Interviewer: Which surface does this nanobody cover on its target, a DUF6916 domain-containing protein from an unclassified Brevundimonas?

The target sequence is: MSVESPPMLLQAYHFTPFAGRQWLVDTQPKAITIQLDEVENLRGGMPGGRDPFVLIFSTPWDTLLVEGHYLMRPGQDAEAVSIHLIPTQTAPGPRRKYHAVFN

The starting nanobody is: EVQLVESGGGLVQAGGFLRLSCELRGSTDDGGYMAWFRQAPGKEREFVAGMLFRPTYAEFVKGRFTISRDNAKSTVYLQMSSLKPEDTAIYFCARSVDGSPKKRAEDLDYWGRGTQVTVSS

Folding the sequences together gives this model.
């Protein structure tokens, strides 16, 4: 039996192995699937702080997640992380887009 | 080609300390799951510690070992303290090809050659 420790500060490299892959979102009444489309590094981070990045997720158009904090995992047996998703789609398209910003 | 290179093993007296290192070569900035396993003579490989988003430890560790990562050096560490003779084993680092956490040895795809840790009484 493993002993769990607190999560460390999340960095872009924690997510890059899962770019292009499906994630699970712990929603009710059942989990849904979301895709991690891209991990985008940003400029302008604070000295000595985290290098800022954005996760870009998408769902099929008929699936909508409102802004909020979601428990998400990169596979059914993976540990979950809490991610603040913000819908960003401004016009109709093939998929709904969401950003998670890490400053 | 991805390679995992362990180092830092050796002979130490009970109660002692060692820091094992596992350097990931052939890839940079790969933050996927990394785990330490060990294999004592006559026994199967067993999970020791792993890390994807947070450290996870086998129950026998009981706070004595700490897994950590220095991504700038593509290196994962296992800081071992309060070592006991029963910790004597070959220690291996491993990772899955898809980057997801695994605790069963058969589910890991890349393995280092291992580094011997011997704890004398």

Designer: It covers the target's N-terminal stretch, a helical patch around H14 and F15, and a loop bearing P74 and E79. Numbering runs sequentially along each chain, with no antibody scheme. All structures and binding outcomes here come from computation rather than measurement.

Interviewer: With G31F and F53M, how would the binder fare against the starting sequence, our first parent?

Designer: Likely far worse. In the binder, CDR1's G31 only grazes the target, while CDR2's F53 nestles among target L10, H14, F15, P74 and V81. Flexible methionine may fill that hollow poorly, but the variant cannot be placed reliably, and either mutation could be responsible.

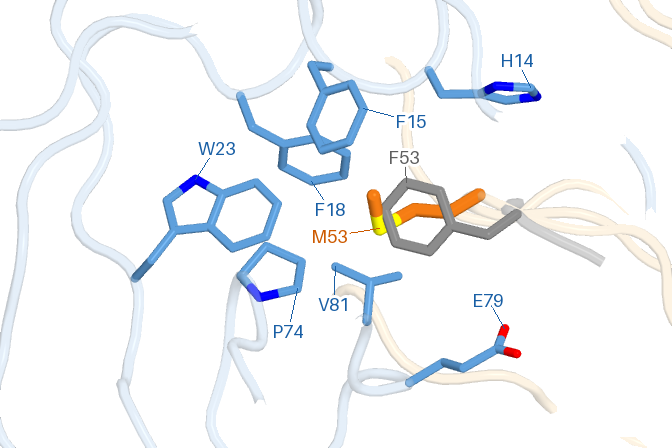
F53M near target H14, F15, P74 and V81, with the old side chain gray, the new one orange and target residues blue. Only one of the repeated predictions is pictured each time, with dashes for its possible hydrogen bonds; the text counts only contacts that most of the models share.

Interviewer: Should G31D with Y57F and D98E count as a gain of binding?

Designer: No, it is predicted to lose binding. Binder G31 and Y57 make only glancing contacts, while D98 in CDR3 has a backbone hydrogen bond with target R21. The new pose is uncertain, so the contacts leave the loss unexplained.

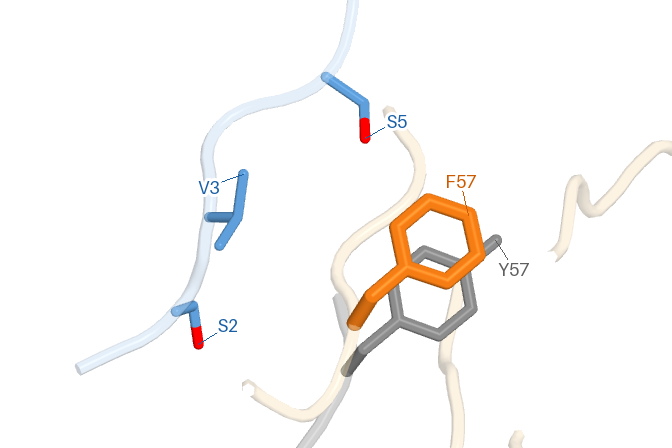
Y57F beside target S2, V3 and S5.

Interviewer: Following L52S, A58N and G99V, how does the binder compare?

Designer: It is predicted to bind far worse. Binder L52 rests against target F18, which G99 brushes, and A58 skims target M1. Serine gives up a greasy contact and valine may crowd the loop, though no dependable pose confirms either idea.

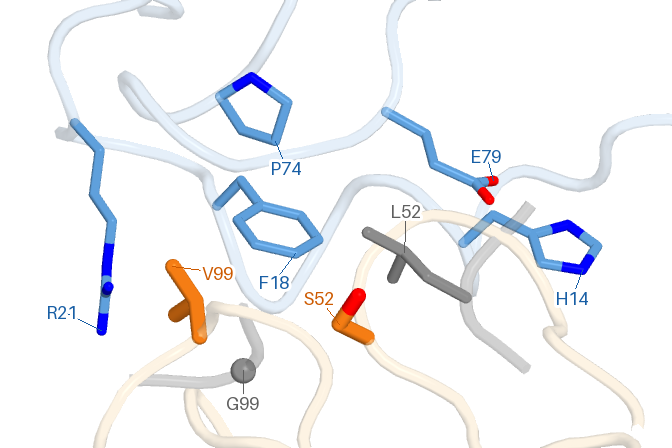
L52S and G99V near target H14, F18 and P74.

Interviewer: Does G31R alone gain or lose affinity?

Designer: It loses predicted affinity, and its placement is unclear. Binder G31 lies close to target Y13, H14 and P17. All three replacements there add a side chain, so space may be tight, or the loop may need glycine's flexibility.

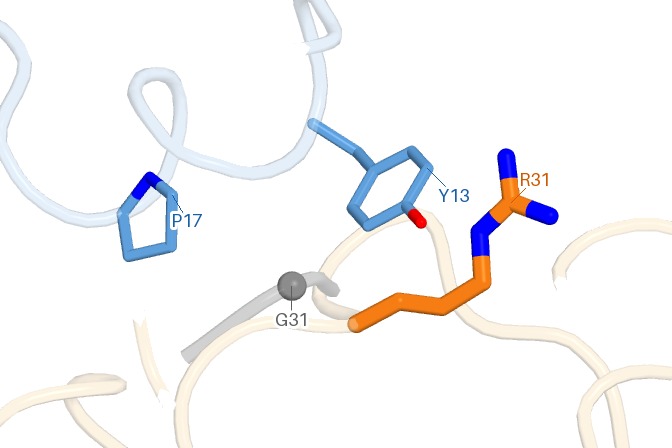
G31R beside target Y13 and P17.

Interviewer: How would the binder fare with just F53L?

Designer: Likely far worse, with no convincing pose. Leucine is still hydrophobic, but smaller and not flat. I infer that the hollow around target L10, F15 and V81 needs the size and shape of an aromatic ring.

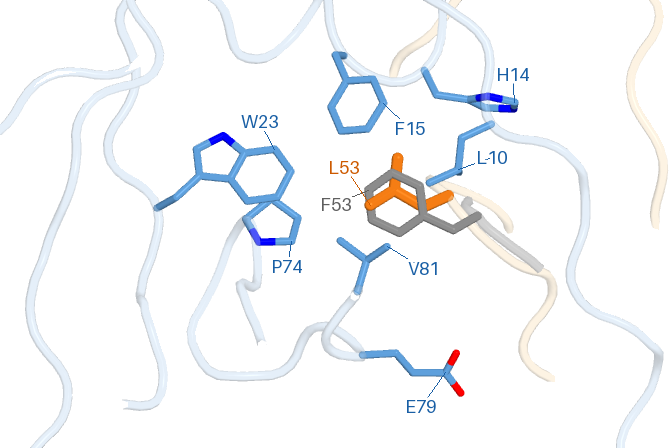
F53L among target L10, H14, F15, W23 and V81.

Interviewer: Is L52F with T56S and G99T a gain-of-binding variant?

Designer: No, the prediction is a loss. Binder T56 only skirts target S2 and E79, while positions 52 and 99 both face target F18. Enlarging both could overcrowd that spot, but the structure is too uncertain to tell.

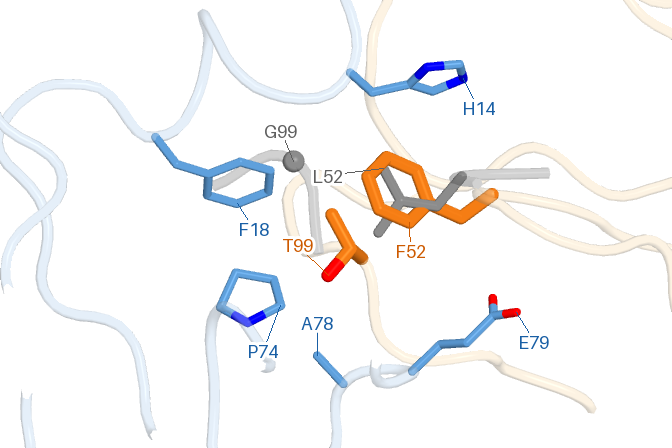
L52F and G99T around target F18, P74 and A78.

Interviewer: After T28I, V97T and P101I, how does binding compare?

Designer: It is expected to be worse. Binder T28 and V97 have no lasting target contact, whereas P101 in CDR3 leans on target A78. Removing proline may loosen that loop, although no trustworthy pose separates the three effects.

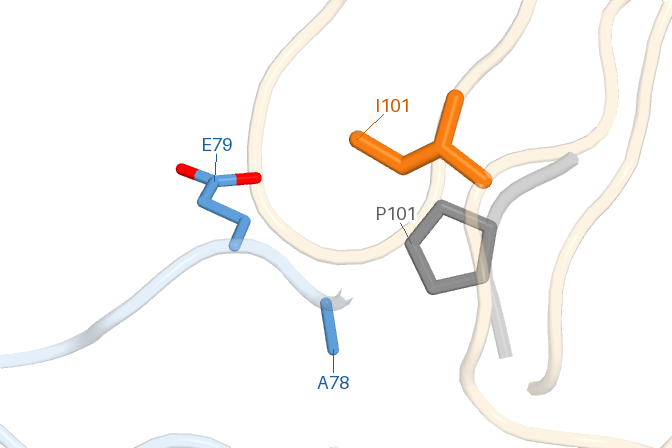
P101I near target A78 and E79.

Interviewer: Does P55I gain or lose affinity?

Designer: Neither; predicted affinity is about the same. Binder P55 sits against target S5, while isoleucine forms a backbone hydrogen bond with S5 and reaches target M8. Binder P101 loses touch with target A78, perhaps offsetting that. The parent sequence remains the starting one.

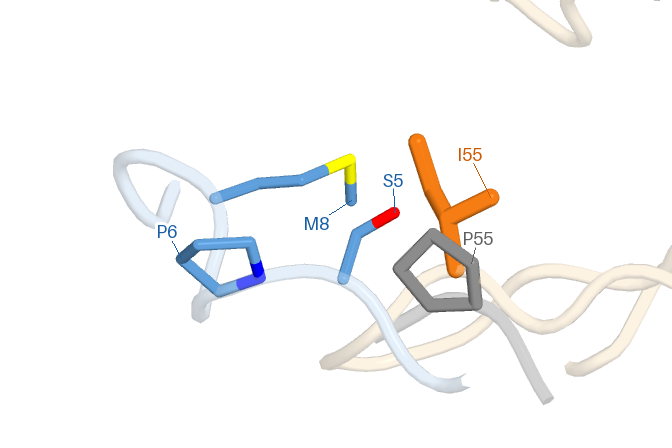
P55I beside target S5, P6 and M8.

Interviewer: How would it fare carrying E59F and P101T?

Designer: Likely far better, and this becomes the parent sequence. In CDR2, F59 keeps glutamate's contact with target M1 and adds a backbone hydrogen bond. T101 trades proline's contact with target A78 for hydrogen bonds to the backbone of target D77 and E79, plausibly because threonine offers a backbone NH and a hydroxyl. Binder D29 and K102 also engage target T16 and D77 respectively, while D98 releases target R21. Neither mutation can take sole credit.

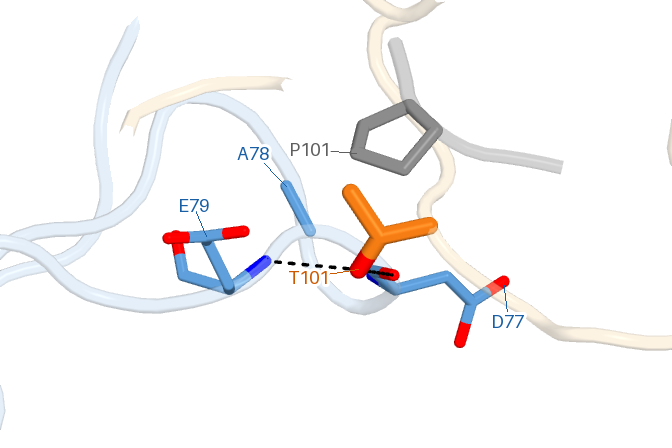
P101T beside target D77, A78 and E79.

Interviewer: Should F53P with K102R be considered a gain?

Designer: No, it is modelled as a large loss, without a reliable pose. Binder F53 now also touches target W23 and bonds to the backbone of target M8. Proline has neither the aromatic ring nor a backbone NH. Arginine could in principle preserve K102's salt bridge to target D77, so I suspect position 53.

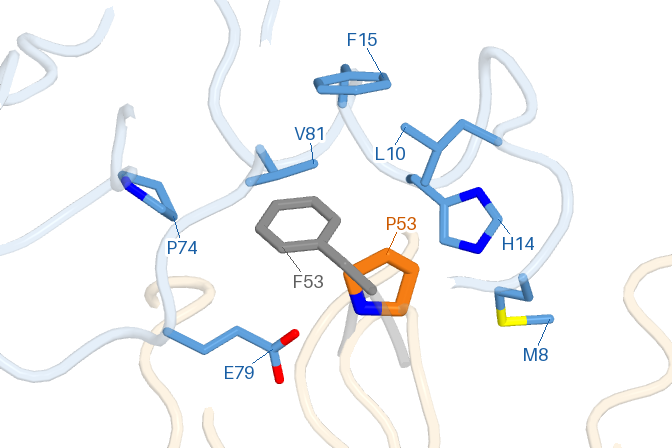
F53P, laid onto the earlier design's pose, near target M8, L10, F15 and V81.

Interviewer: Following S100L and T101I, how does it compare with the parent sequence?

Designer: It is predicted to bind far worse. In CDR3, L100 reaches target F18 and P74, which serine does not. However, I101 loses threonine's hydrogen bonds to target D77 and E79, and binder K102 loses its salt bridge, although D98 regains target R21. The added hydrophobic contact apparently cannot replace that polar network.

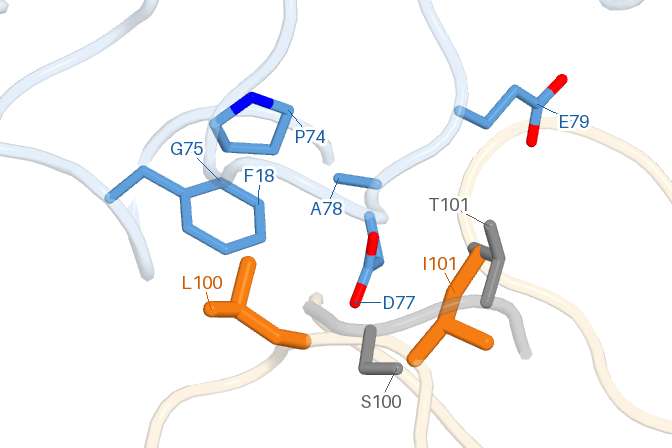
S100L and T101I near target F18, P74, D77 and E79.

Interviewer: Does F53H with R54S gain or lose affinity?

Designer: It loses a great deal of predicted affinity, and no clear pose emerges. Histidine brings a smaller, more polar ring to a largely greasy hollow. Serine cannot reproduce binder R54's salt bridges to target E4 and E79. Both could contribute.

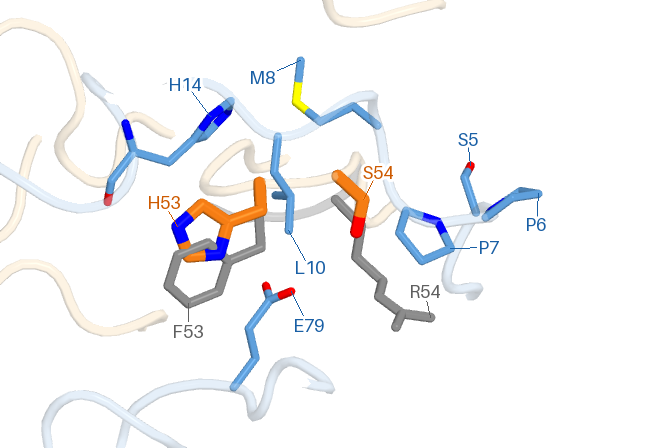
F53H and R54S, laid onto the earlier design's pose, near target P7, M8, L10 and E79.

Interviewer: How would the binder fare with P55I, F59H and K102N?

Designer: Likely better, so all three enter the parent sequence. I55 keeps proline's backbone pairing with target S5 and adds contact with target M8. H59 still holds target M1 and extends to S2 and V3. N102 stays against target D77 without the salt bridge, and binder T56 meets target E4. Closer pairing along the target's N-terminus may explain the gain, though P55I alone is neutral in the earlier background.

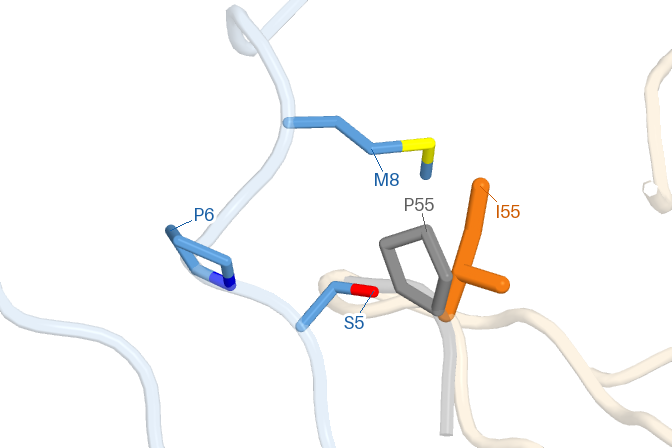
P55I alongside target S5, P6 and M8.

Interviewer: Is H59L a gain-of-binding mutation?

Designer: No, predicted binding is neutral, and the parent sequence stands. Leucine gives up histidine's contacts with target S2 and V3 but keeps the backbone bond and side-chain contact with target M1. Those extra contacts therefore seem dispensable.

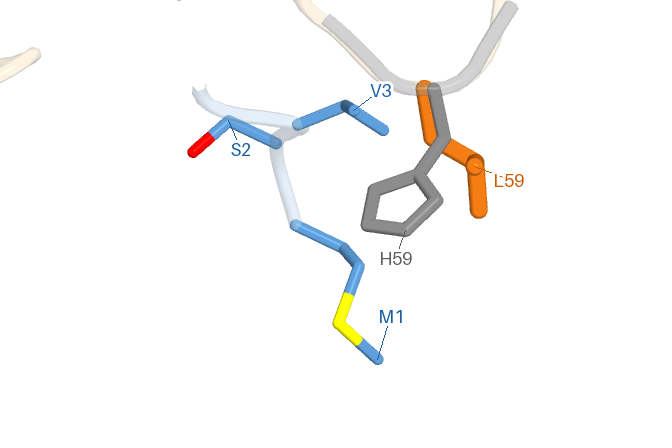
H59L beside target M1, S2 and V3.

Interviewer: After I55Q, G99D and T101N, how does it compare?

Designer: It is expected to bind far worse. Glutamine puts a polar group where binder I55 meets target M8. Aspartate adds charge near target F18 and A78, and asparagine may not reproduce T101's bonds to target D77 and E79. With the pose unresolved, these remain guesses.

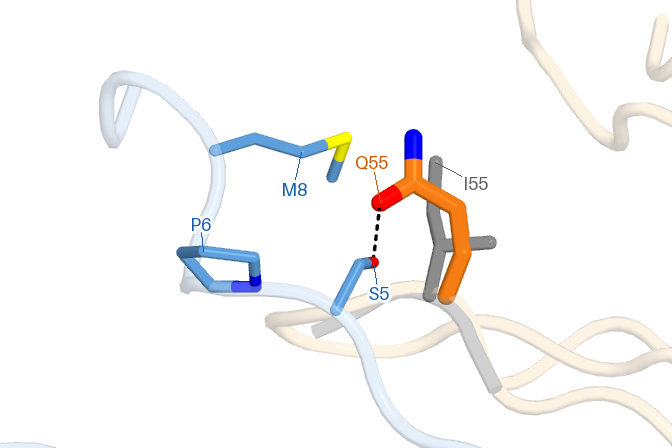
I55Q near target S5, P6 and M8.

Interviewer: Does Y57L gain or lose affinity?

Designer: It gains predicted affinity and joins the parent sequence. Both residues at this CDR2 position make the same backbone hydrogen bond with target V3, and binder R54 now lies against target E4. A smaller side chain may let the chains settle together, but the contacts explain little.

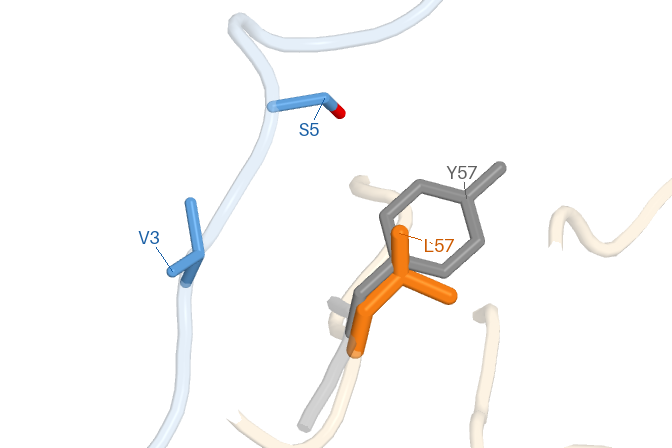
Y57L beside target V3 and S5.

Interviewer: How would R54S fare on its own?

Designer: Likely worse. Binder R54 lies along target E4, P7 and E79 and hydrogen bonds to the backbone of S5. Serine bonds only with E79. Binder L52 also loses target E79, and F53 loses its backbone bond to target M8, suggesting that arginine's reach steadies its neighbours.

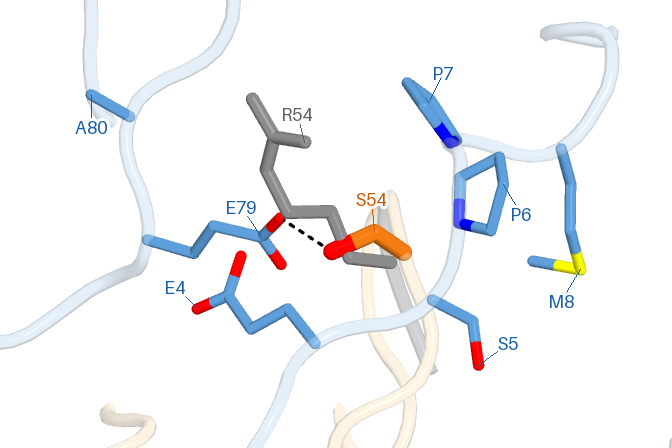
R54S among target E4, S5, P7 and E79.

Interviewer: Should M51L with H59L count as a gain?

Designer: Yes, it is predicted to gain binding, and both are carried forward. In CDR2, L51 touches target M8 as methionine does, L59 keeps histidine's hold on target M1, and R54 gains a salt bridge to target E4. The earlier neutral H59L result hints at M51L, but the background differs and M51L never appears alone.

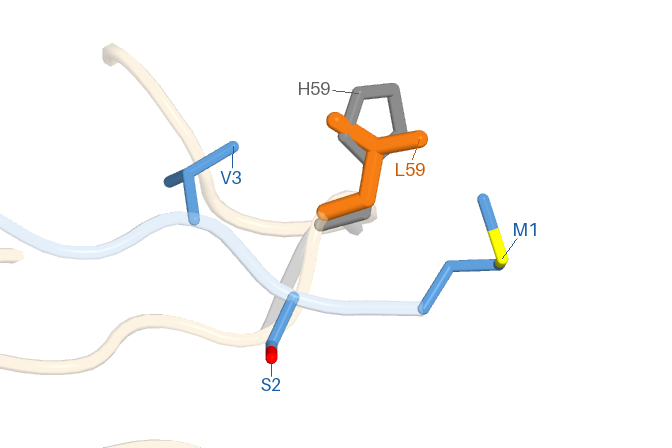
H59L next to target M1, S2 and V3.

Interviewer: Following R54A and L59E, how does the binder compare?

Designer: It is predicted to bind far worse. Alanine keeps only the backbone bond with target E79, losing arginine's hold on target E4, S5 and P7. Binder F53 loses target M8 and W23, and T56 loses target E4, although I55 gains contact with target S5. E59 retains leucine's contacts with target M1. The pattern resembles R54S, but the glutamate may add to the loss.

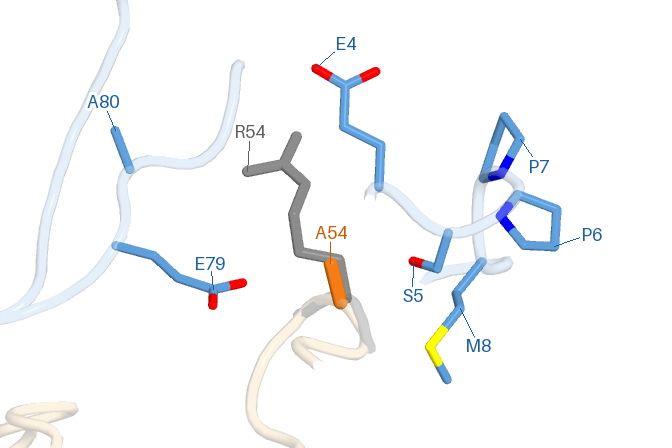
R54A among target E4, S5, P7 and E79.

Interviewer: Which design is best overall?

Designer: The one carrying M51L, P55I, Y57L, E59L, P101T and K102N relative to the start. It is predicted to bind far better than the starting nanobody, with a confidently modelled interface.

Its sequence is: EVQLVESGGGLVQAGGFLRLSCELRGSTDDGGYMAWFRQAPGKEREFVAGLLFRITLALFVKGRFTISRDNAKSTVYLQMSSLKPEDTAIYFCARSVDGSTNKRAEDLDYWGRGTQVTVSS

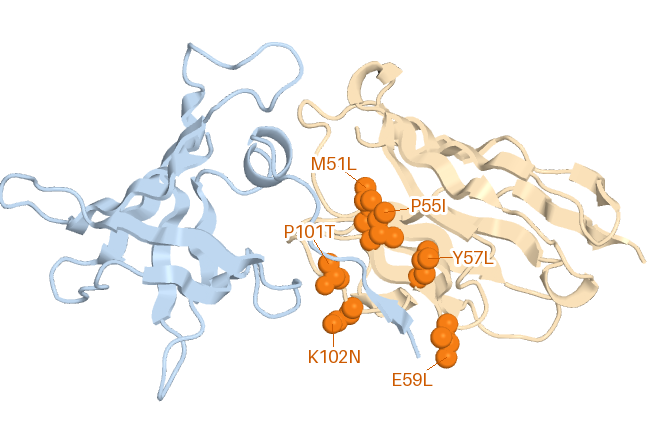
The final complex, with the target pale blue, the binder pale orange and side chains that differ from the start as orange spheres.

Interviewer: What does this target want from a binder?

Designer: The predictions favor an interface built on CDR2. Phenylalanine at binder position 53 fills the hollow lined by target L10, H14, F15, W23, P74 and V81. Long, positively charged R54 spans target E4 and E79. Binder positions 55, 57 and 59 pair backbone to backbone with target S5, V3 and M1, so isoleucine and leucine serve well, with some latitude at 55 and 59. Leucines at binder 51 and 52 cover target M8 and F18. In CDR3, small, polar T101 bonds to the backbone of target D77 and E79.

The predictions argue against replacing binder F53, shortening R54 or putting a bulky side chain at G31. Designs that replace G99 or T101 also fare poorly, though those mutations always come with others.